# Mutating an antibody Fv against Acyl-ACP--UDP-N-acetylglucosamine O-acyltransferase

The target is Acyl-ACP--UDP-N-acetylglucosamine O-acyltransferase from Bacillota.

Target sequence: MKEYEVVHEIFNQCSGNQMRDVFIEETEIADLEAYVTSRHQDKDFTFEREDLADGTVIYHVNTSGILQRYTFTEL

Starting Fv, numbered sequentially along each chain: VH: QVQLVQSGAEVKKPGASVKVSCKGSGYTFTNYVMHWVRQAPGQRLEWIGEIFVKRRYAKYNQKFKGRVTLTVDISASTAYMELSSLRSEDTAVYYCAREVDEIDEEIWGQGTLVTVSS VL: DVVMTQSPLSLPVTPGEPASISCRSSQSLVILGVDNFLNWYLQKPGQSPQLLIYGISNRDSGVPDRFSGSGSGTDFTLKISRVEAEDVGVYYCMQSAYYPFTFGQGTKVEIK

Computed backbone of the complex, before any changes:
Amino acid sequence: MKEYEVVHEIFNQCSGNQMRDVFIEETEIADLEAYVTSRHQDKDFTFEREDLADGTVIYHVNTSGILQRYTFTEL
Amino acid sequence: QVQLVQSGAEVKKPGASVKVSCKGSGYTFTNYVMHWVRQAPGQRLEWIGEIFVKRRYAKYNQKFKGRVTLTVDISASTAYMELSSLRSEDTAVYYCAREVDEIDEEIWGQGTLVTVSS
Amino acid sequence: DVVMTQSPLSLPVTPGEPASISCRSSQSLVILGVDNFLNWYLQKPGQSPQLLIYGISNRDSGVPDRFSGSGSGTDFTLKISRVEAEDVGVYYCMQSAYYPFTFGQGTKVEIK
């Protein structure tokens, strides 16, 4: 278990712009992928992991055409 | 009218710091992401980072890691970019830009020339 | 970093004629079937950049319909159906699929 800052972004699909709903929490996580997948139970759920040079981990998510992003920064 | 007004030009010596301000007006400041971009003379645009104003959460181009800090003063509707340990190659025009909304166009500040010379 | 490559870098035009600018990315800008991470900007002489096109093909508010964007994956195009004198300046593509966000070299459009 490590403590993370989690930034969850939901893209505004209706406008087609770059505006996002943004949610931030700090929490302990043992498994980043499980954290993401447990929050998305739709059958059209897909995801992709991106690792940044500074150790930040991003999970891209698509659920029913709605793109989302989880950014994990170890505290 | 929606405006982003930046602080005036600065001349700095190598090793110093600069803090550029960007004051927004005519819109709800906290509802938008603010981007910072620079352009050295004759060069392409270069993304510095972005700040989610409501959450005061910034994401940076790794190129500037450790030297740039993005902040906001919500009560003053003002965003700030501070760049430290200045080098001659940091000579550029620095822009703030409010992220686009389908209803509202993307808005850029007028730019702030920062000159780094010995 | 994703490298954005524009062609041509210099584009002399006659007013009233069409213009076309190509932009290519060093990797696909498609994330999980979403391909709207490519913008176009115009920087007129002595001015700040302005957004023209977001999400490959969507005109920003107030942008004339003579501007259109198209493309997918790694290959993108900006077209101006009939160039006007006010369209001169440097055009940039930018990707926002992967951090850091990156711009192309620019295409200078000028009246010949």
């Amino acid at each position: 278990m490590k403590e993370y800052e989690v930034v969850h972004e939901i893209f505004n699909q209706c406008s087609g712009n770059q505006m996002r709903d943004v949610f931030i929490e700090e929490t302990e996580i043992a498994d980043l992928e499980a954290y993401v997948t447990s929050r998305h139970q739709d059958k059209d759920f897909t995801f992709e992991r991106e690792d940044l040079a500074d150790g930040t981990v991003i999970y891209h998510v698509n659920t029913s055409g709605i793109l989302q992003r989880y950014t994990f920064t170890e505290l | 009218q929606v405006q982003l007004v930046q602080s005036g030009a600065e001349v700095k010596k190598p090793g110093a710091s600069v803090k550029v301000s960007c004051k927004g007006s005519g819109y709800t400041f906290t509802n938008y992401v603010m981007h910072w971009v620079r352009q050295a003379p004759g060069q392409r645009l270069e993304w510095i980072g972005e700040i989610f104003v409501k959450r005061r959460y910034a994401k940076y181009n790794q190129k500037f890691k450790g030297r740039v800090t993005l902040t906001v003063d919500i009560s003053a509707s003002t965003a700030y970019m501070e760049l430290s340990s200045l080098r001659s190659e940091d000579t550029a025009v620095y822009y703030c830009a409010r992220e686009v909304d389908e209803i509202d166009e993307e808005i850029w500040g007028q730019g702030t020339l920062v000159t780094v010379s010995s | 970093d994703v490298v954005m490559t524009q062609s041509p870098l210099s584009l002399p035009v006659t007013p009233g004629e069409p213009a076309s600018i190509s932009c290519r990315s060093s990797q696909s800008l498609v994330i999980l079937g979403v391909d709207n991470f490519l913008n176009w900007y115009l920087q007129k002489p002595g001015q700040s950049p302005q957004l023209l096109i977001y999400g490959i093909s969507n005109r920003d508010s107030g942008v004339p319909d003579r501007f259109s964007g198209s493309g997918s994956g790694t290959d993108f195009t900006l077209k101006i159906s009939r160039v006007e004198a006010e369209d001169v300046g440097v055009y940039y593509c930018m990707q926002s699929a992967y951090y850091p966000f990156t711009f192309g070299q620019g295409t200078k459009v000028e009246i010949k």

All structures and outcomes here come from computed predictions rather than measurements.

## VH Asp101Lys and VL Tyr98Arg

VH Asp101 grazes target Asn17, while VL Tyr98 hydrogen-bonds to target Glu48 and rests against Glu50. What happens when both become basic?

Result: Predicted affinity is higher, and this candidate becomes the current lead. VH Lys101 meets target Met19, and VL Arg98 forms salt bridges with both glutamates and a hydrogen bond to target His60. Charge pairing probably helps, though the mutations arrive together.

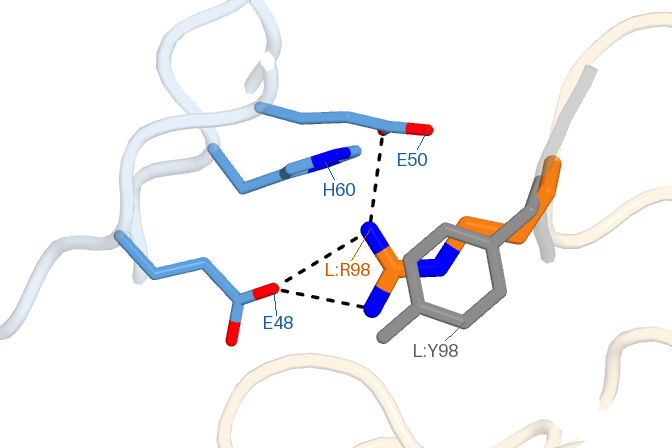
VL Tyr98Arg beside target Glu48, Glu50 and His60, with the old side chain gray, the new orange and the target blue. Throughout, dashed lines are the polar contacts of just the one model drawn; the text counts only contacts that most of the models share.

## VH Arg55Lys and VL Phe101Trp

VH Arg55 lies against target Val22 and Ile24, and VL Phe101 has no steady partner. Do lysine and tryptophan matter here?

Result: Predicted affinity is about the same, so the current lead stays. VH Lys55 keeps only target Ile24, and VL Trp101 merely brushes target Arg20.

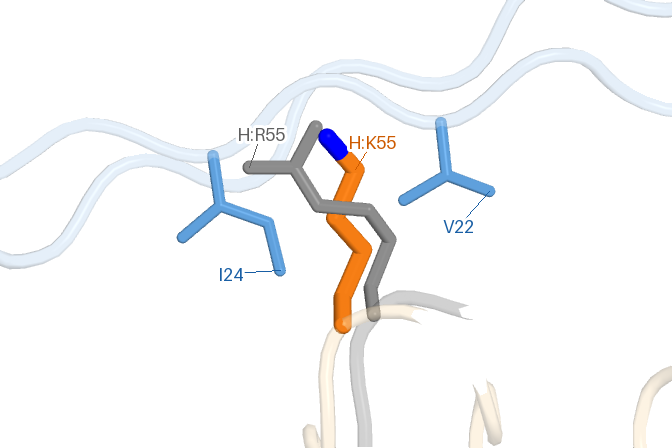
VH Arg55Lys near target Val22 and Ile24.

## VH Val33Ile, VH Arg55Lys and VL Tyr99Asp

VH Val33 grazes target Arg20, VH Arg55 touches target Val22 and Ile24, and VL Tyr99 hydrogen-bonds to target Arg69. What does replacing all three do?

Result: Expected binding is similar, and none is kept. VH Ile33 packs against target Arg20, VH Lys55 retains target Ile24, and VL Asp99 forms a salt bridge with target Arg69, perhaps offsetting the lost ring.

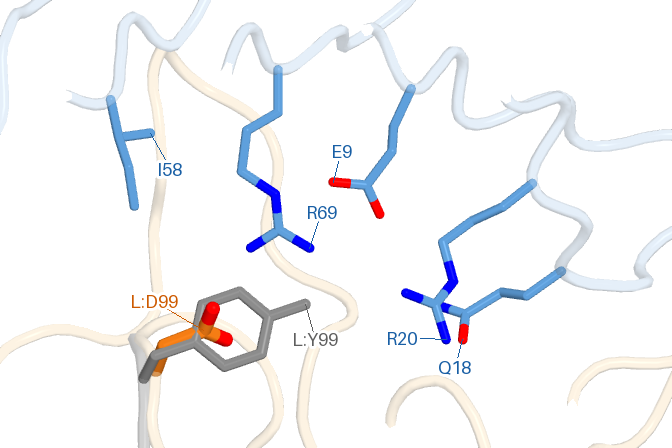
VL Tyr99Asp near target Arg20, Ile58 and Arg69.

## VH Glu99Asp and VL Arg98Tyr

VH Glu99 pairs with target Arg20, and VL Arg98 with target Glu48 and Glu50. How do a shorter acid and a tyrosine compare?

Result: This candidate is expected to be a weaker binder and is dropped. VH Asp99 hardly reaches target Arg20, and VL Tyr98 only rests on target Glu50. The missing salt bridges are the likely cause.

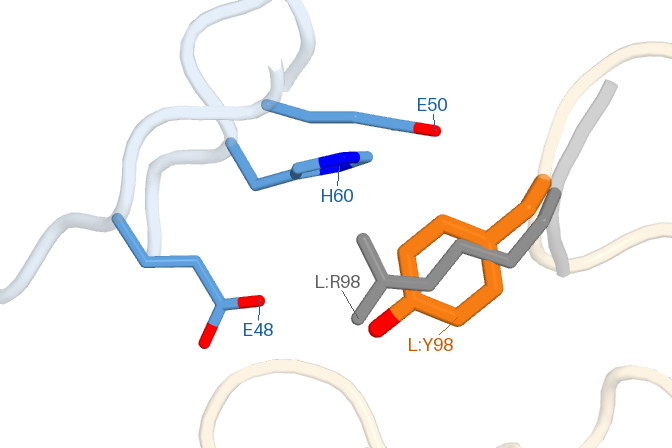
VL Arg98Tyr near target Glu48, Glu50 and His60.

## VL Ser96Val

VL Ser96 makes no steady target contact. Does valine change anything?

Result: Predicted affinity holds level, and serine stays. Valine skims target Asn17 and Gln18, apparently too lightly to matter.

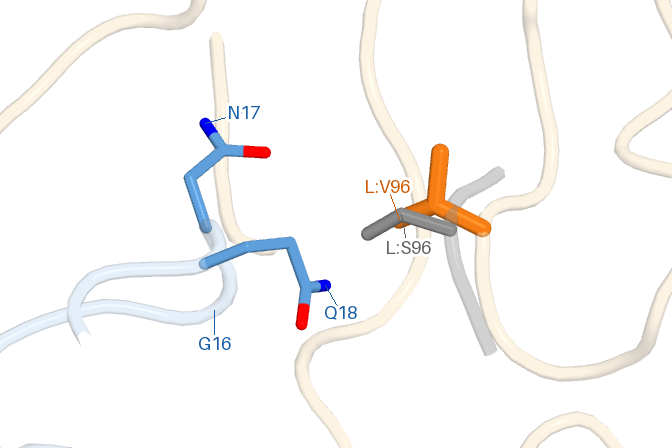
VL Ser96Val beside target Gly16, Asn17 and Gln18.

## VH Glu99Tyr, VH Lys101Glu and VL Arg98Tyr

VH Glu99 pairs with target Arg20, VH Lys101 touches target Met19, and VL Arg98 bridges target Glu48 and Glu50. What if all three change?

Result: Predicted affinity is far lower, and the current lead stands. VH Tyr99 meets target Gln18, VH Glu101 loses contact, and VL Tyr98 hydrogen-bonds to target Glu48. These contacts seem poor substitutes for salt bridges.

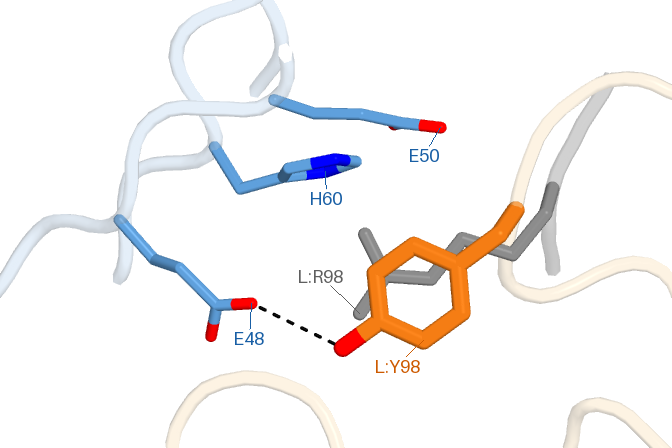
VL Arg98Tyr with target Glu48, Glu50 and His60.

## VL Arg98Tyr, Tyr99Ser and Phe101Trp

VL Arg98 bridges target Glu48 and Glu50, VL Tyr99 holds target Arg69, and VL Phe101 lacks a steady partner. How does mutating this trio fare?

Result: A weaker binder is expected, so nothing carries forward. VL Tyr98 rests on target Glu50, while the serine and tryptophan make only glancing contacts. Losing the salt bridges and the hold on target Arg69 plausibly explains it.

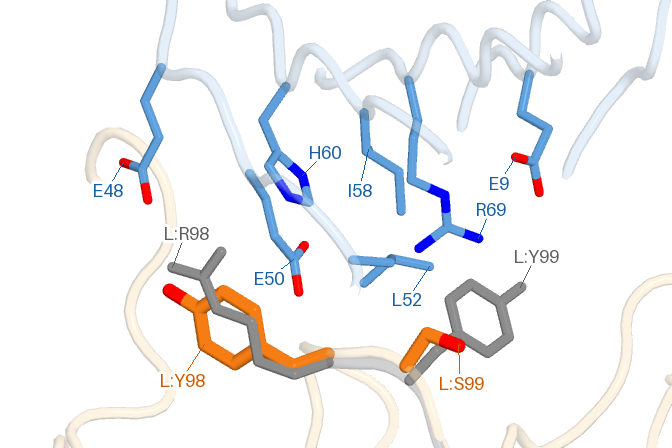
VL Arg98Tyr and Tyr99Ser near target Glu48, Glu50 and Arg69.

## VH Glu102Asn and VL Arg98Tyr

VH Glu102 skims target Ser15 and Met19, while VL Arg98 pairs with target Glu48 and Glu50. What if both become neutral?

Result: Predicted affinity is lower, and both mutations are dropped. VH Asn102 remains peripheral. VL Tyr98 contacts target Glu48, Glu50 and His60, but probably cannot replace the positive charge.

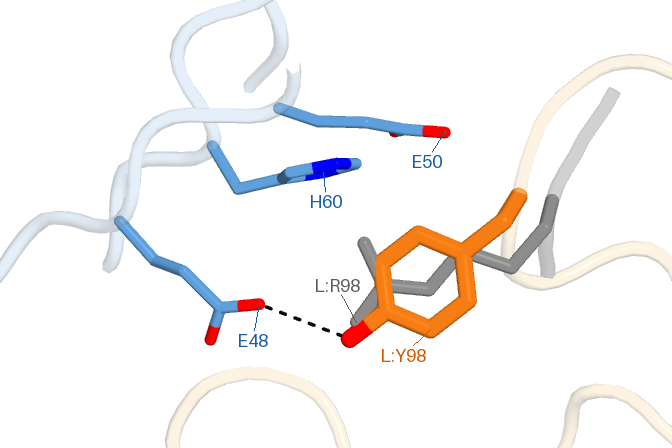
VL Arg98Tyr beside target Glu48, Glu50 and His60.

## VH Val33Ile, Arg55Lys and Glu106Asp

VH Val33 grazes target Arg20, VH Arg55 touches target Val22 and Ile24, and VH Glu106 has no steady contact. What do three conservative mutations do?

Result: This candidate is expected to be a stronger binder and becomes the current lead. VH Ile33 packs against target Arg20, VH Lys55 keeps target Ile24, and VH Tyr57 gains a hydrogen bond to target Glu5. These contacts also appeared alongside VL Tyr99Asp without a gain, and VH Asp106 has no steady partner, so no single mutation earns the credit.

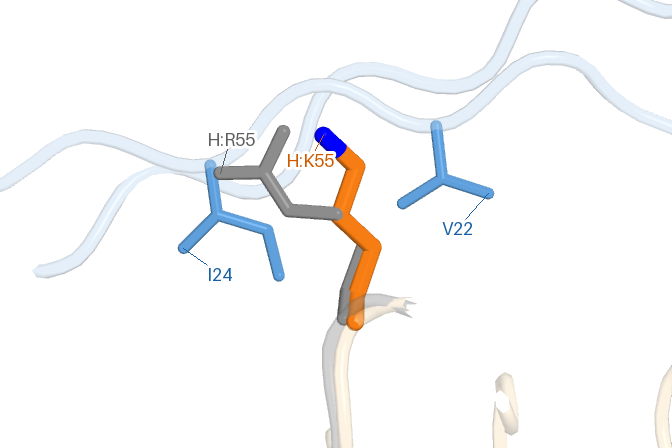
VH Arg55Lys beside target Val22 and Ile24.

## VL Arg98Tyr

VL Arg98 still bridges target Glu48 and Glu50. What does tyrosine do on its own?

Result: Predicted affinity is lower, so arginine stays. Tyrosine preserves packing against target Glu50 but neither salt bridge, which suggests that this acidic patch rewards positive charge.

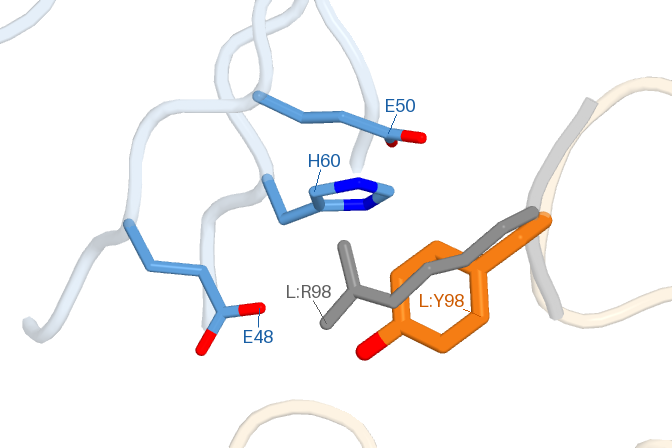
VL Arg98Tyr near target Glu48, Glu50 and His60.

## VH Asn31Asp and Lys101Glu

VH Asn31 brushes target Asn17, while VH Lys101 touches target Met19 and hydrogen-bonds to the Gln18 backbone. What if both become acidic?

Result: Expected binding hardly moves, and neither is kept. VH Asp31 grazes target Met19 and VH Glu101 loses contact, suggesting the lysine's contacts are dispensable here.

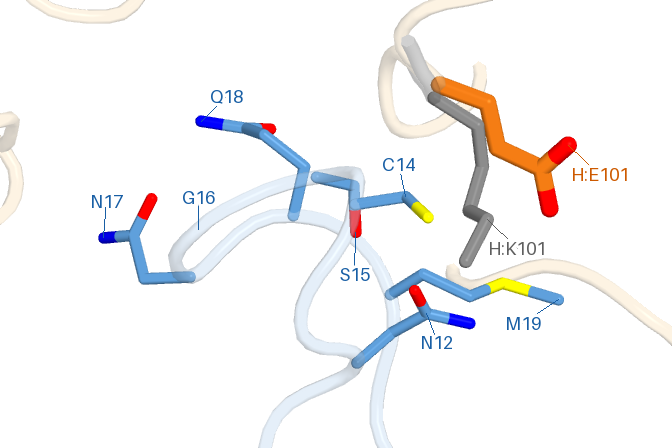
VH Lys101Glu near target Asn17, Gln18 and Met19.

## VH Lys54Thr

VH Lys54 has no steady partner on the target. Does threonine make a difference?

Result: Predicted affinity is essentially unchanged, and lysine stays. Threonine finds no partner either, which probably explains the tie.

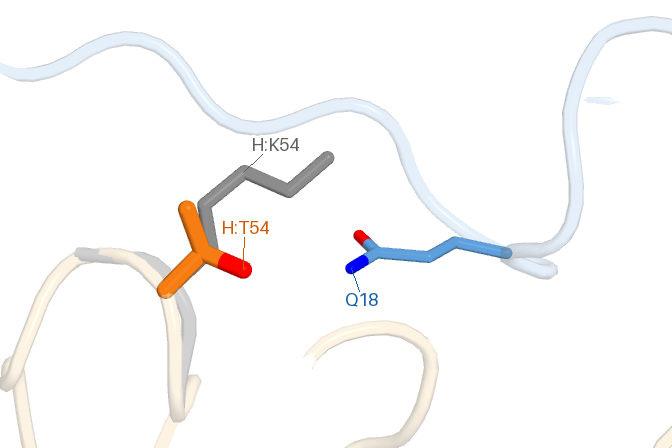
VH Lys54Thr with target Gln18.

## VH Glu105Leu

VH Glu105 also lacks steady target contact. What does a hydrophobic replacement do?

Result: Predicted affinity is higher, making this the current lead. Leucine's own lack of contact leaves the gain without a direct explanation. The loop may settle differently: VH Lys101 trades target Met19 for a backbone-to-backbone hydrogen bond with Gln18, VH Tyr32 meets target Gln18, and VH Glu102 reaches target Phe11.

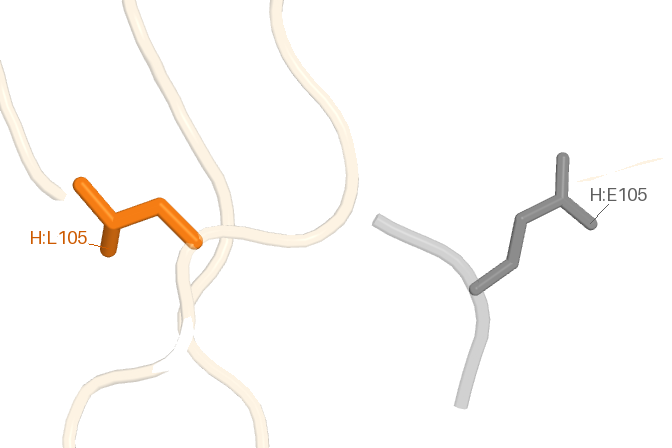
VH Glu105Leu, with the old binder laid onto the new pose and no target residue close enough to draw.

## VH Val100Leu, VL Leu32Asp and VL Val34Leu

VH Val100 grazes target Gln18, and VL Val34 touches target Leu67. VL Leu32 nestles among target Thr46, Phe47, Glu48, His60, Val61, Asn62 and Leu67. What follows when all three change?

Result: A far weaker binder is expected, and the candidate is dropped. VL Asp32 keeps only target Phe47 and Asn62 and puts negative charge near Glu48. The new leucines preserve their positions' contacts, so lost packing and repulsion at the aspartate are plausible causes, though not isolated.

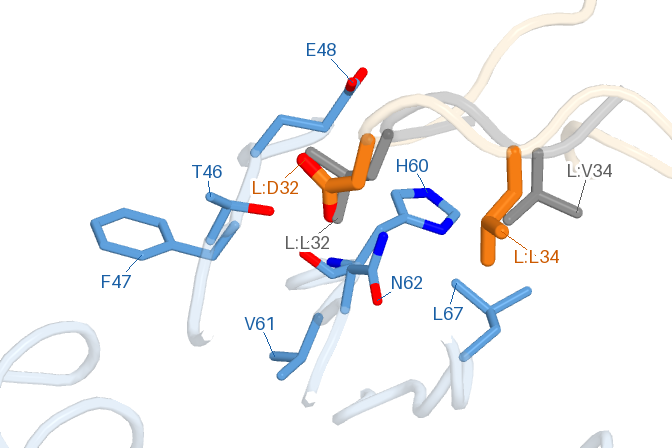
VL Leu32Asp and Val34Leu near target Phe47, Glu48, Asn62 and Leu67.

## VH Lys101Asn and VL Tyr99Ser

VH Lys101 shares a backbone hydrogen bond with target Gln18, and VL Tyr99 hydrogen-bonds to target Arg20 and Arg69. How do smaller polar residues fare?

Result: Predicted affinity is lower, leaving the current lead in place. VH Asn101 only skims the target, and VL Ser99 loses steady contact. The missing hydrogen bonds probably contribute.

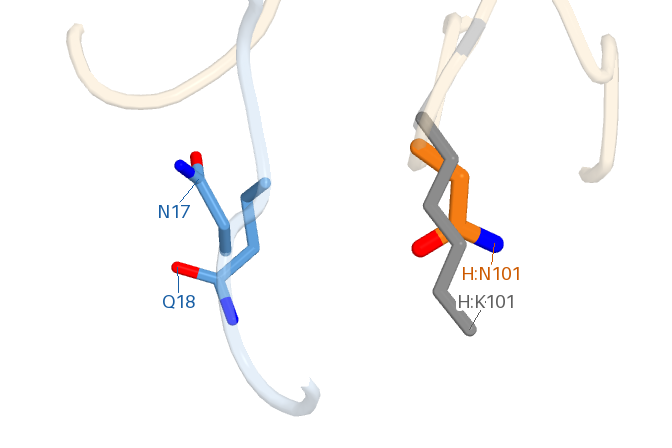
VH Lys101Asn beside target Asn17 and Gln18.

## VH Ile33Val and Tyr57Val

VH Ile33 rests on target Met19 and Arg20, while VH Tyr57 covers target Val7 and Ile24 and hydrogen-bonds to Glu5. What if both become valine?

Result: The candidate is expected to be a weaker binder and is set aside. VH Val33 scarcely reaches its partners and VH Val57 keeps only target Ile24, so shorter reach is the likely cost.

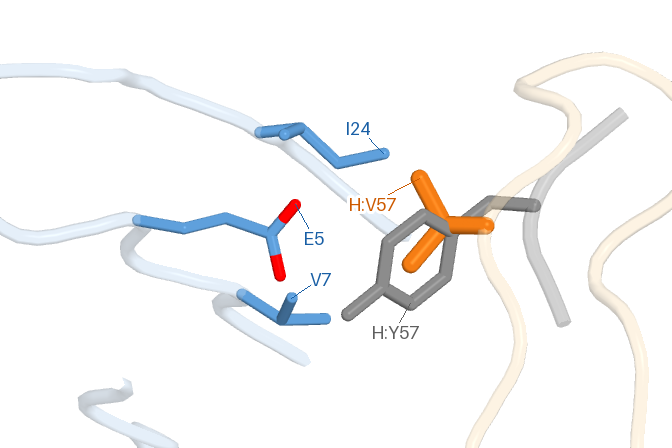
VH Tyr57Val near target Glu5, Val7 and Ile24.

## VH Tyr32Gly, VL Arg98Tyr and VL Tyr99Asp

VH Tyr32 touches target Gln18, VL Arg98 bridges target Glu48 and Glu50, and VL Tyr99 bonds to target Arg20 and Arg69. What does replacing them do?

Result: Predicted affinity is lower, and none is kept. VL Tyr98 lacks the salt bridges, VH Gly32 grazes target Met19, and VL Asp99 this time only brushes target Arg69. Any of these losses could contribute.

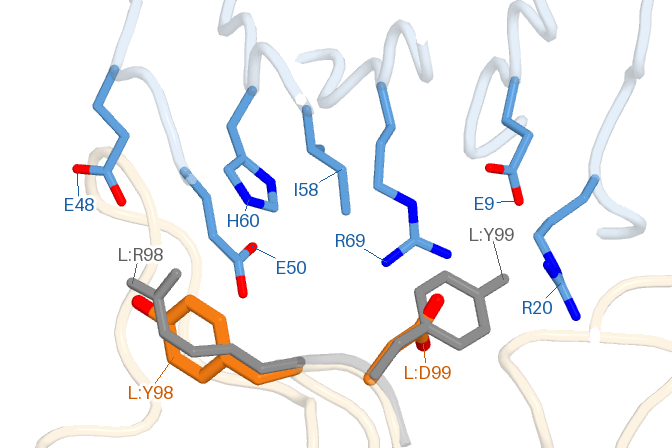
VL Arg98Tyr and Tyr99Asp near target Arg20, Glu48, Glu50 and Arg69.

## VH Ile103Gly

VH Ile103 lies against target Phe11 and Arg20. How does glycine compare?

Result: A weaker binder is expected, so isoleucine stays. Glycine makes no steady contact, and VH Phe52 slips off target Arg20. Lost hydrophobic packing, and perhaps a looser loop, seem to outweigh new contacts elsewhere.

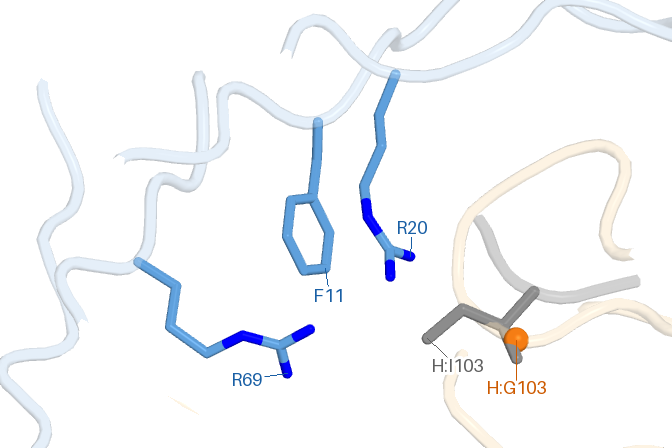
VH Ile103Gly near target Phe11, Arg20 and Arg69.

## What does this target want from a binder?

The best design carries VH Val33Ile, Arg55Lys, Asp101Lys, Glu105Leu and Glu106Asp, plus VL Tyr98Arg. Its interface is confidently modelled, and its predicted affinity is far higher than the starting Fv's.

Final sequence: VH: QVQLVQSGAEVKKPGASVKVSCKGSGYTFTNYIMHWVRQAPGQRLEWIGEIFVKKRYAKYNQKFKGRVTLTVDISASTAYMELSSLRSEDTAVYYCAREVKEIDLDIWGQGTLVTVSS VL: DVVMTQSPLSLPVTPGEPASISCRSSQSLVILGVDNFLNWYLQKPGQSPQLLIYGISNRDSGVPDRFSGSGSGTDFTLKISRVEAEDVGVYYCMQSARYPFTFGQGTKVEIK

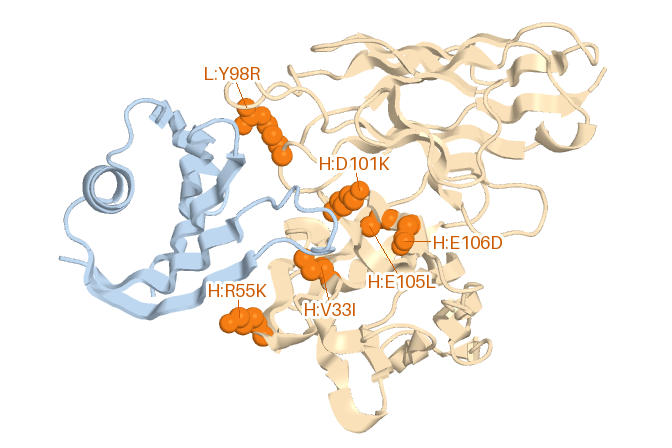
The final complex, with the target pale blue, the binder pale orange and side chains that differ from the start as orange spheres.

The predictions favor complementary charges: arginine at VL 98 for target Glu48 and Glu50, and probably glutamate at VH 99, long enough to reach target Arg20. They also favor hydrophobic packing, from VH Ile103 on target Phe11 and Arg20, and apparently from VL Leu32 against the target strands around Phe47 and His60.

Evidence from combined mutations supports tyrosines that both pack and hydrogen-bond, at VH 57 for target Glu5, Val7 and Ile24, and at VL 99 for target Arg69. Leucine is preferred to glutamate at VH 105, seemingly for indirect reasons.

The predictions argue against an acid at VL 32 beside target Glu48, against trading salt bridges for tyrosines, and against shrinking the large contact residues to serine, valine or glycine.